The surface that the binder covered on its target, a nuclear transport factor 2 family protein from Aliikangiella, was largely hydrophobic. It ran from the helices near the C-terminus across to a loop and the strand that followed it. The binder was an 81-residue minibinder that laid two helices and their connecting loop over this patch.

Target sequence: MILDKFKKLYHDLDSSNIDIIESVYAADIEFTDPFHRVDGLQALKEYFQGMYSNVKAISFEFGESIAEGNTYFIHWVMKLSHPKLNGGKEITVPGATYLKVNESQQVIFHRDYFDAGVMLYEQLPVLGGLVKLIKRRL

Starting binder sequence: MLSEEEKKEIAKKAIEQLVLAADIMEELVKGSGDTKFYKIHAYLVALIIYLFLKSEGFLDEELKEQFEKLIEKLKKKIENN

A model of the two together, with the target as the first chain:
Amino acid sequence: MILDKFKKLYHDLDSSNIDIIESVYAADIEFTDPFHRVDGLQALKEYFQGMYSNVKAISFEFGESIAEGNTYFIHWVMKLSHPKLNGGKEITVPGATYLKVNESQQVIFHRDYFDAGVMLYEQLPVLGGLVKLIKRRL
Amino acid sequence: MLSEEEKKEIAKKAIEQLVLAADIMEELVKGSGDTKFYKIHAYLVALIIYLFLKSEGFLDEELKEQFEKLIEKLKKKIENN
Repeated sequence: MILDKFKKLYHDLDSSNIDIIESVYAADIEFTDPFHRVDGLQALKEYFQGMYSNVKAISFEFGESIAEGNTYFIHWVMKLSHPKLNGGKEITVPGATYLKVNESQQVIFHRDYFDAGVMLYEQLPVLGGLVKLIKRRL
Repeated sequence: MLSEEEKKEIAKKAIEQLVLAADIMEELVKGSGDTKFYKIHAYLVALIIYLFLKSEGFLDEELKEQFEKLIEKLKKKIENN
């Protein structure tokens, strides 16, 4: 139930309809990813507004999921286009999301796990090459 | 084998791309909550790249100064958040 709503939300979401996240997220949502933490639904709307307004395109392909009680784990692949990354061409970033829901089936905790280096640093030609070279020496 | 000119060009582009990466992340997270993790991550990546390029002889004194200014700017962003 919540898992289907979650997947549908991210299928439908764009910069013109950010308020639809209310269908999934509780007012006291705690949202975390490799870069930052966002507390509260209003702050989350501001984050998504900025994200969806500044990318050329973003979408998710959802894979396997595991549910136990009020806890969910969802594998996905993010497809991202940003005009300053990879020449504006699509980037694929595998990741996963951990969710906790309340008794009303609203998400109260959301944490994304993905490789920030793949998303950003490895998409830049010189910097990506240096990162790979350093990794090989370690 | 890289020439001295090629090494300097790589170092210049590394600075530019570290700035670009930081700008893109700030753009994407603008107006959101606690961004300390991204700022720490950006600082550590810049520091590691700097130390590597320095140890490999890619940096003249001007480029060392530019890199050190970038690293200090990133560090201050962590402290000012």

All structures and outcomes here were predicted by computer, and none was checked by experiment. Each variant was made by mutating the current lead, initially the starting binder, and was ranked against it.

The first variant, I10A in helix 1, ranked lower. The isoleucine had rested against target L130, and with alanine the complex could not be modelled reliably. A lone methyl group was probably too short to cover that leucine.

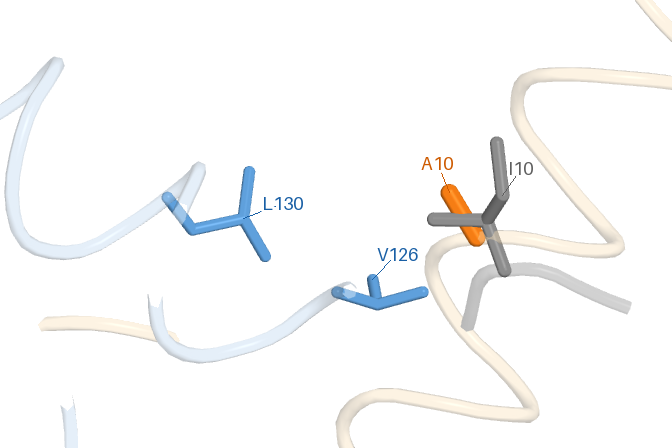
I10A near target V126 and L130, with the old side chain in gray, the new one in orange and target residues in blue. Throughout, dashed lines are the polar contacts of just the one model drawn; the text goes by what most predictions agree on, which may be fewer bonds.

L53F ranked lower as well. The leucine had met target L130 from helix 2, and the phenylalanine variant had no dependable placement. Both side chains are hydrophobic, so the ring's size or shape was the likelier problem.

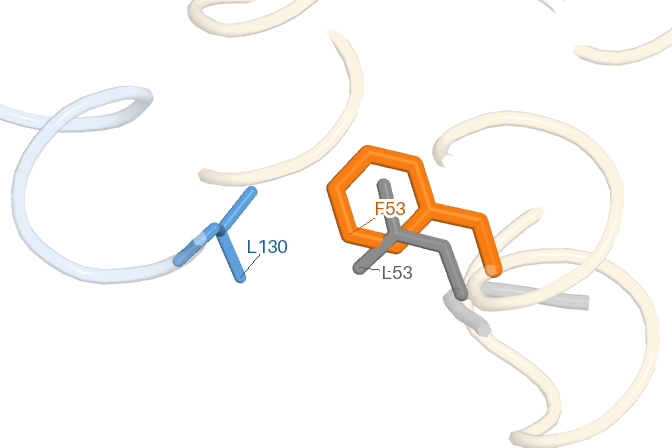
L53F beside target L130.

With I24Y, in helix 1, the design ranked lower. The isoleucine had nestled among target H82, K84, L85 and L120. Tyrosine left the binding mode uncertain, perhaps because a long ring could not fit where a compact, branched side chain had sat.

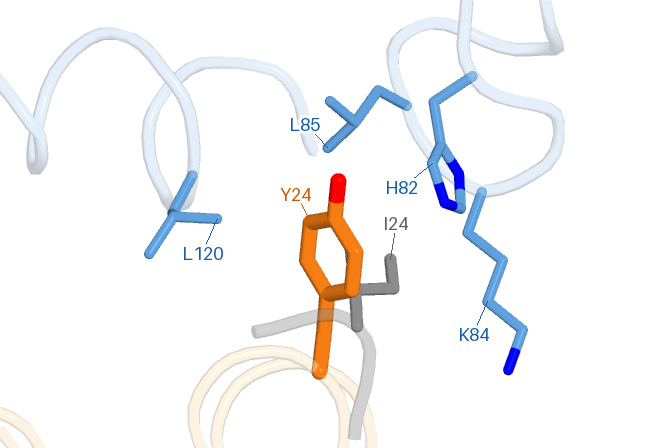
I24Y among target H82, K84, L85 and L120.

F52W and L53V, made together in helix 2, ranked lower. Binder F52 had lain across target L133, I134 and R137, with binder L53 against target L130. One side chain grew while its neighbor shrank, and without a trustworthy model neither could be singled out.

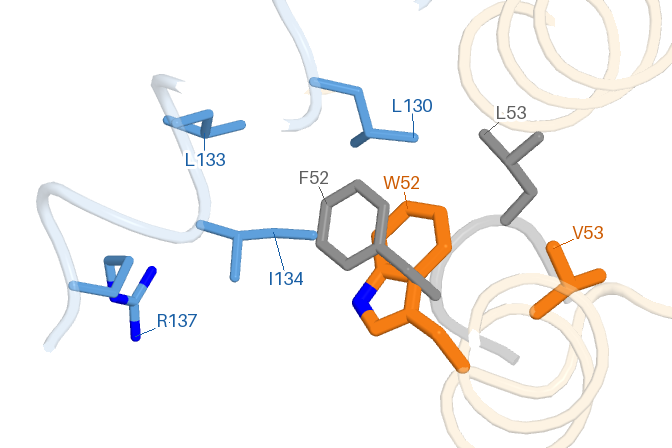
F52W and L53V with target L130, L133, I134 and R137.

Pairing E27R with K30L left the rank about unchanged. In helix 1, the glutamate had touched target N54 and hydrogen-bonded to target H82; arginine instead made a backbone-mediated hydrogen bond with that asparagine. In the loop, the lysine had only grazed target E46, and leucine grazed target E46 and G50. This edge seemed tolerant even of a charge reversal, but the lead was kept.

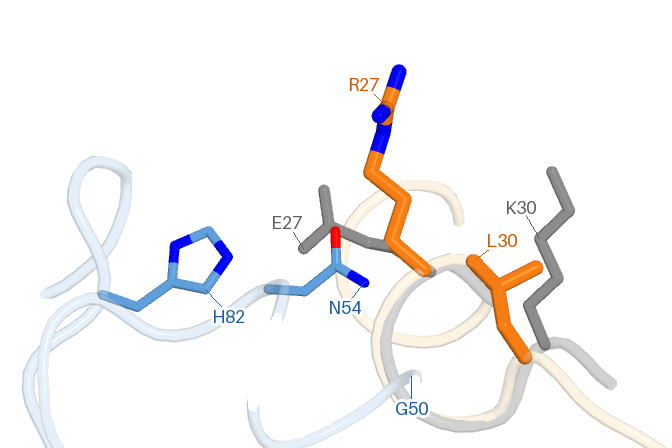
E27R and K30L near target G50, N54 and H82.

A variant carrying K13V and L28E, both in helix 1, ranked lower and could not be placed with confidence. The lysine had leaned on target V126 and the leucine on target M51. Shortening the former or putting a charge beside methionine could each have been costly.

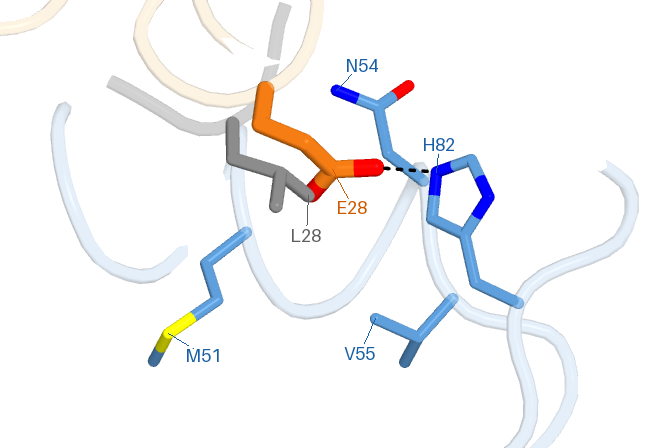
L28E near target M51, N54, V55 and H82.

Q17V with L20Q also ranked lower. In helix 1, binder Q17 had lain along target L124 through L127 and hydrogen-bonded to the backbone of target V126 and L127, while binder L20 touched target K84. No reliable complex emerged. Valine has no amide to make those bonds, a plausible cause, although the mutations were not separated.

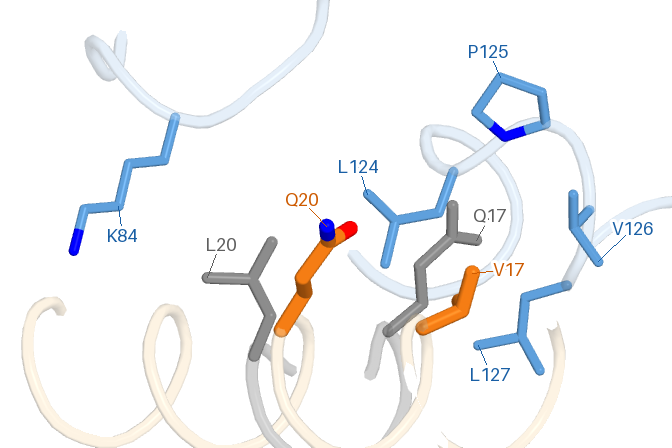
Q17V and L20Q with target K84 and L124 through L127.

The combination of T35V and V45Y ranked higher and became the current lead. Binder position 35, in the loop, only brushed the target before and after. In helix 2, valine 45 had touched just target Y121, whereas tyrosine also reached target G117 and V131. The backbone of binder A42 gained a hydrogen bond to target Y121, and binder F52 traded target R137 for L130, while binder H41 lost target Y121. The ring's wider reach was a likely source of the gain, though the pair shared the credit.

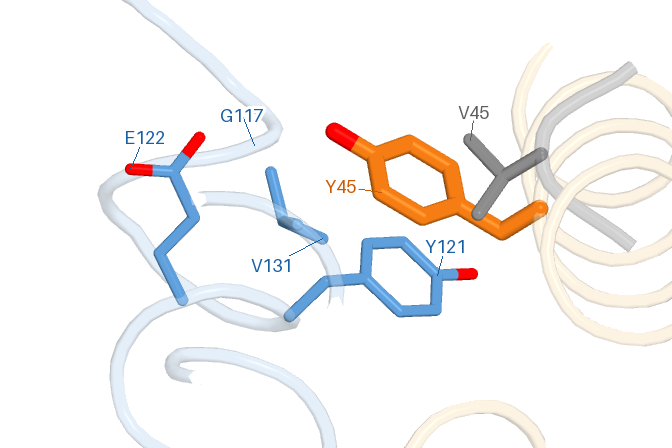
V45Y among target G117, Y121, E122 and V131.

I49M, in helix 2, ranked lower. Methionine kept the isoleucine's contacts with target L127 and L130 and added target I134, but the bond from binder A42 to target Y121 disappeared. The longer, more flexible chain may have disturbed how the helix sat.

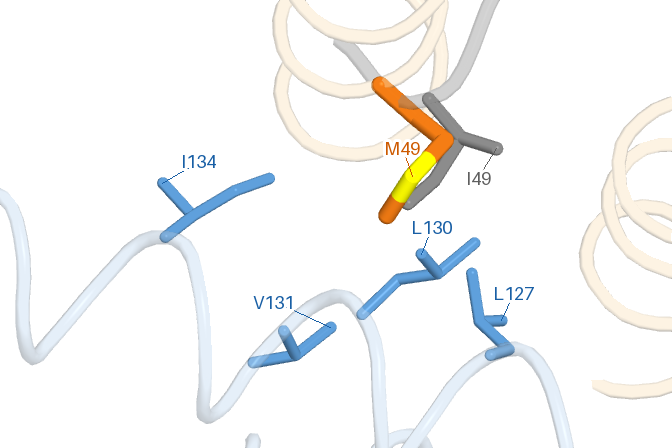
I49M among target L127, L130, V131 and I134.

Together, L18F and E27T in helix 1 ranked lower, leaving the binder's position unresolved. The leucine had pressed against target L127, and the glutamate had hydrogen-bonded with target N54 and H82. Since position 27 had accepted arginine, crowding by the new ring was a reasonable suspicion, but threonine could also have been responsible.

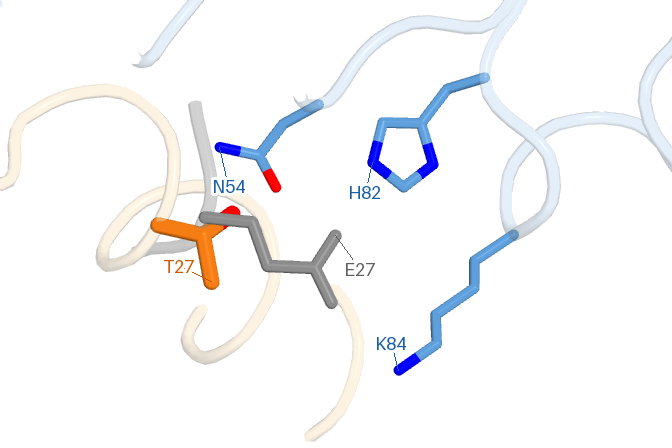
E27T near target N54, H82 and K84.

I10V ranked about level with the current lead and was not carried forward. Like isoleucine, valine touched target L130, and binder F52 regained target R137. Set beside the alanine result, this suggested that a branched hydrophobic side chain was enough here.

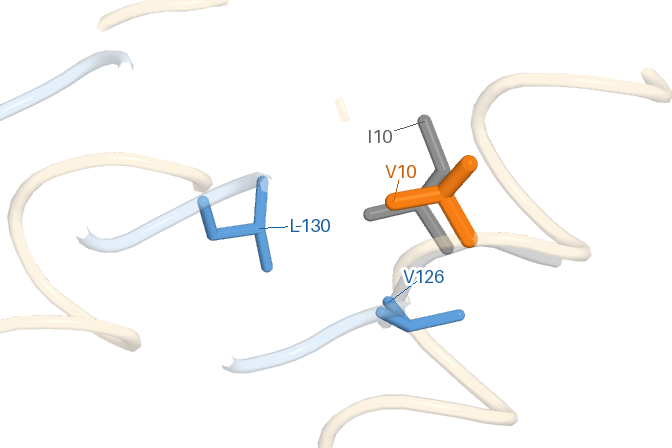
I10V near target V126 and L130.

L28Y made little difference to the rank. In the current lead, this leucine only skimmed target M51 and its surroundings. Tyrosine hydrogen-bonded to target D33 and Y47 and touched target F35, H36, M51 and M119. Binder G33 gained a backbone bond with target R37, while binder E27 lost one with target N54. The richer contacts did not explain the flat outcome, and leucine stayed.

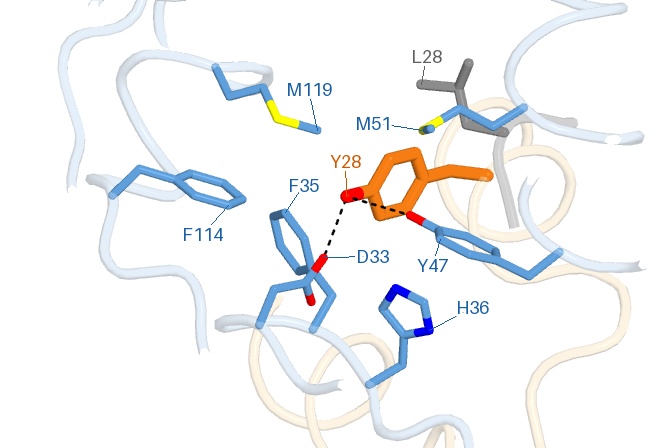
L28Y with target D33, F35, H36, Y47, M51 and M119.

With A22G and F37G, the design ranked higher, and both mutations entered the current lead. Binder position 22, in helix 1, had no lasting target contact in either form. In helix 2, the phenylalanine had rested against target F35; glycine made a backbone-to-backbone hydrogen bond with it instead, and binder H41 gained target P34 and A116. Removing the ring may have let the helix settle closer, but neither glycine was tried alone.

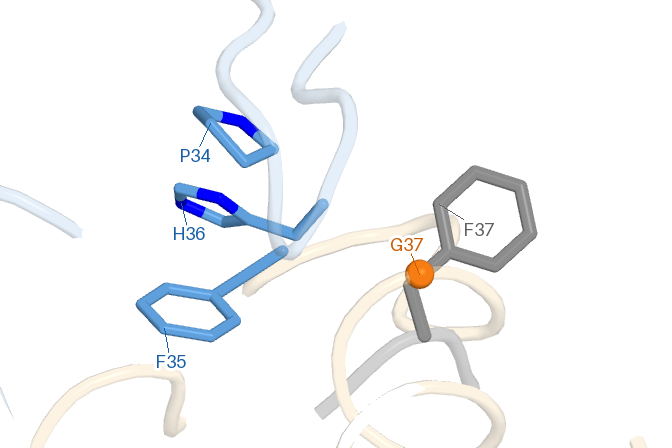
F37G beside target P34, F35 and H36.

A21I combined with I24L ranked far lower and gave no credible arrangement of the complex. In helix 1, the alanine had sat against target L120 and Y121, and the isoleucine among target H82, K84, L85 and L120. Added bulk at 21, altered branching at 24, or both may have spoiled a close fit.

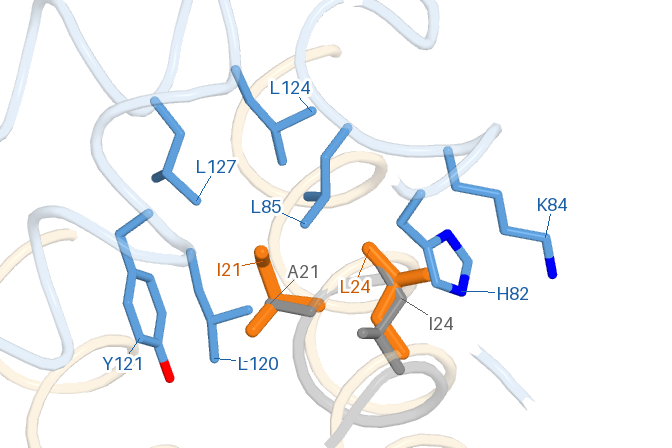
A21I and I24L near target H82, K84, L85, L120 and Y121.

Y45N ranked far lower. The tyrosine had touched target Y121 and V131, but asparagine kept only the former, and binder H41 lost target P34. A short polar side chain apparently could not span this site.

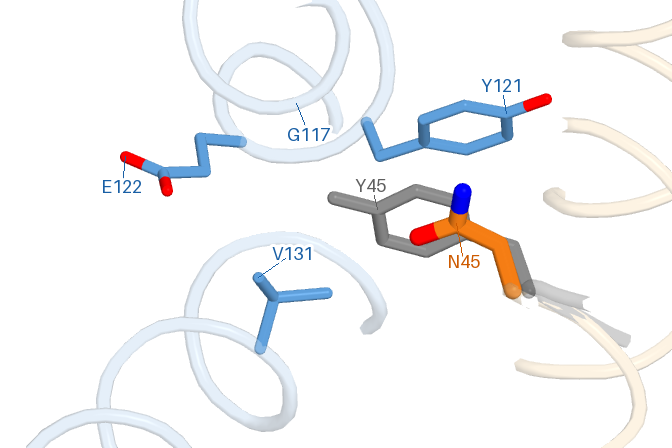
Y45N with target G117, Y121, E122 and V131.

The variant Y45F likewise ranked far lower. Phenylalanine retained target Y121 and V131 and added target L127, although binder H41 again lost target P34. A ring alone was therefore insufficient. The only chemical difference was tyrosine's hydroxyl, which may have anchored the ring through a hydrogen bond.

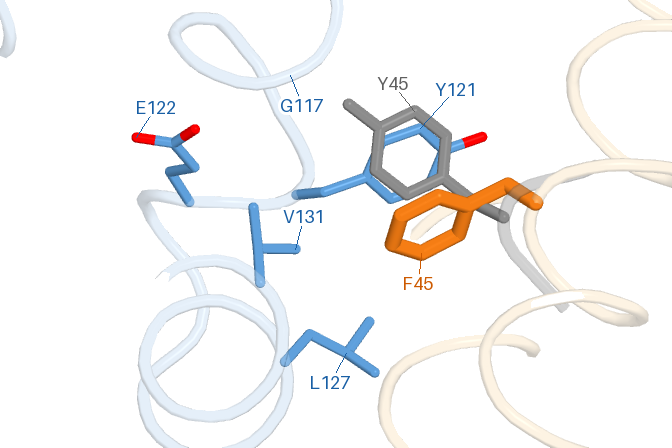
Y45F with target G117, Y121, E122, L127 and V131.

G33Q, in the loop, ranked higher and was carried forward. Glycine had scarcely reached target R37; glutamine lay against target R37 and D39 and made a backbone-to-backbone hydrogen bond with the arginine. Binder D34 gained packing and a salt bridge with that same arginine, while binder E27 lost packing with target N54 and binder V35 with target H36. Replacing a flexible glycine probably steadied the loop along this polar strand.

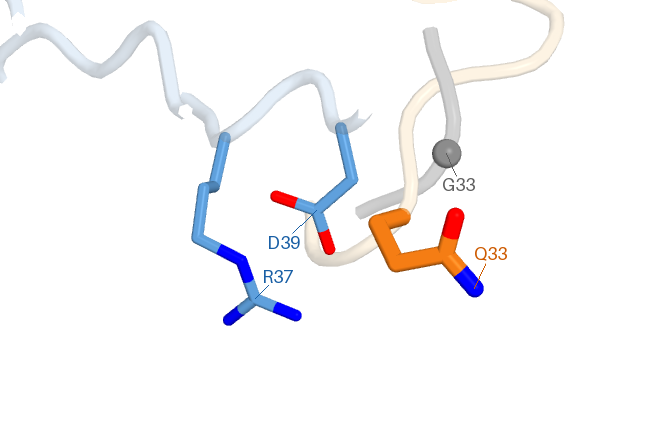
G33Q alongside target R37 and D39.

L28M ranked lower. Leucine had by then settled against target M51 again, whereas methionine merely brushed target Y47. Binder E27 regained target N54, and binder Q33 gave up packing with target R37 for contact with target V38 and a bond to the backbone of target D39. Losing target M51, which both leucine and tyrosine had reached, may have outweighed these gains.

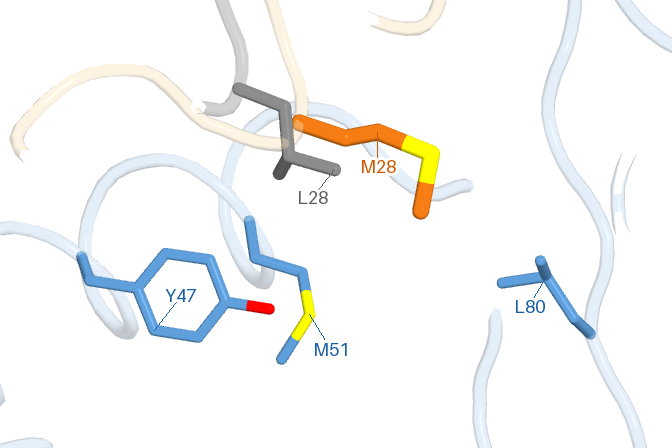
L28M near target Y47, M51 and L80.

The best design overall was the lead produced by G33Q, carrying A22G, G33Q, T35V, F37G and V45Y. It ranked far higher than the starting binder, and its interface was predicted with confidence.

Final binder sequence: MLSEEEKKEIAKKAIEQLVLAGDIMEELVKGSQDVKGYKIHAYLYALIIYLFLKSEGFLDEELKEQFEKLIEKLKKKIENN

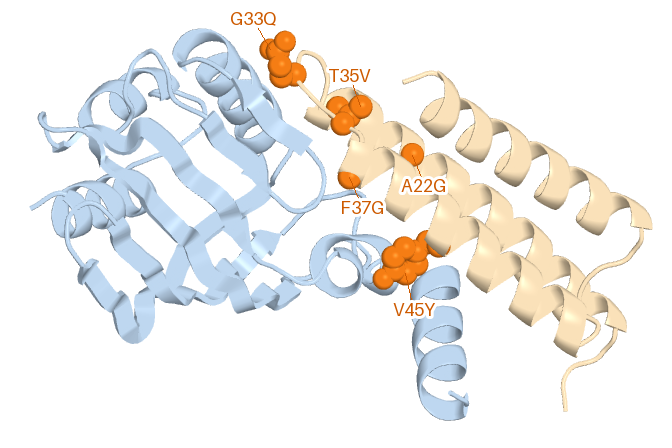
The final complex, with the target in pale blue, the binder in pale orange and side chains that differ from the start as orange spheres.

Against this target, the predictions favored closely fitted aliphatic side chains around target L127 and L130: isoleucine or valine at binder position 10, isoleucine at 49, and leucine at 18 and 53. Binder F52 extended this patch, and binder E56 paired with target R137. Along helix 1, the favored design kept Q17 for bonds to the target backbone, a small A21, a branched I24, and L28 against target M51, where tyrosine was also tolerated. The evidence for binder positions 17, 18, 21 and 52 came only from paired mutations.

The clearest preference was for tyrosine at binder position 45, which in the final model touched target Y121 and V131 and hydrogen-bonded to the backbone of target G117. The predictions also favored binder Q33 and D34 along target R37, and glycine at binder position 37, at least alongside G22. They argued against alanine at 10, rings at 24 or 53, methionine at 28 or 49, and losing the hydroxyl at 45.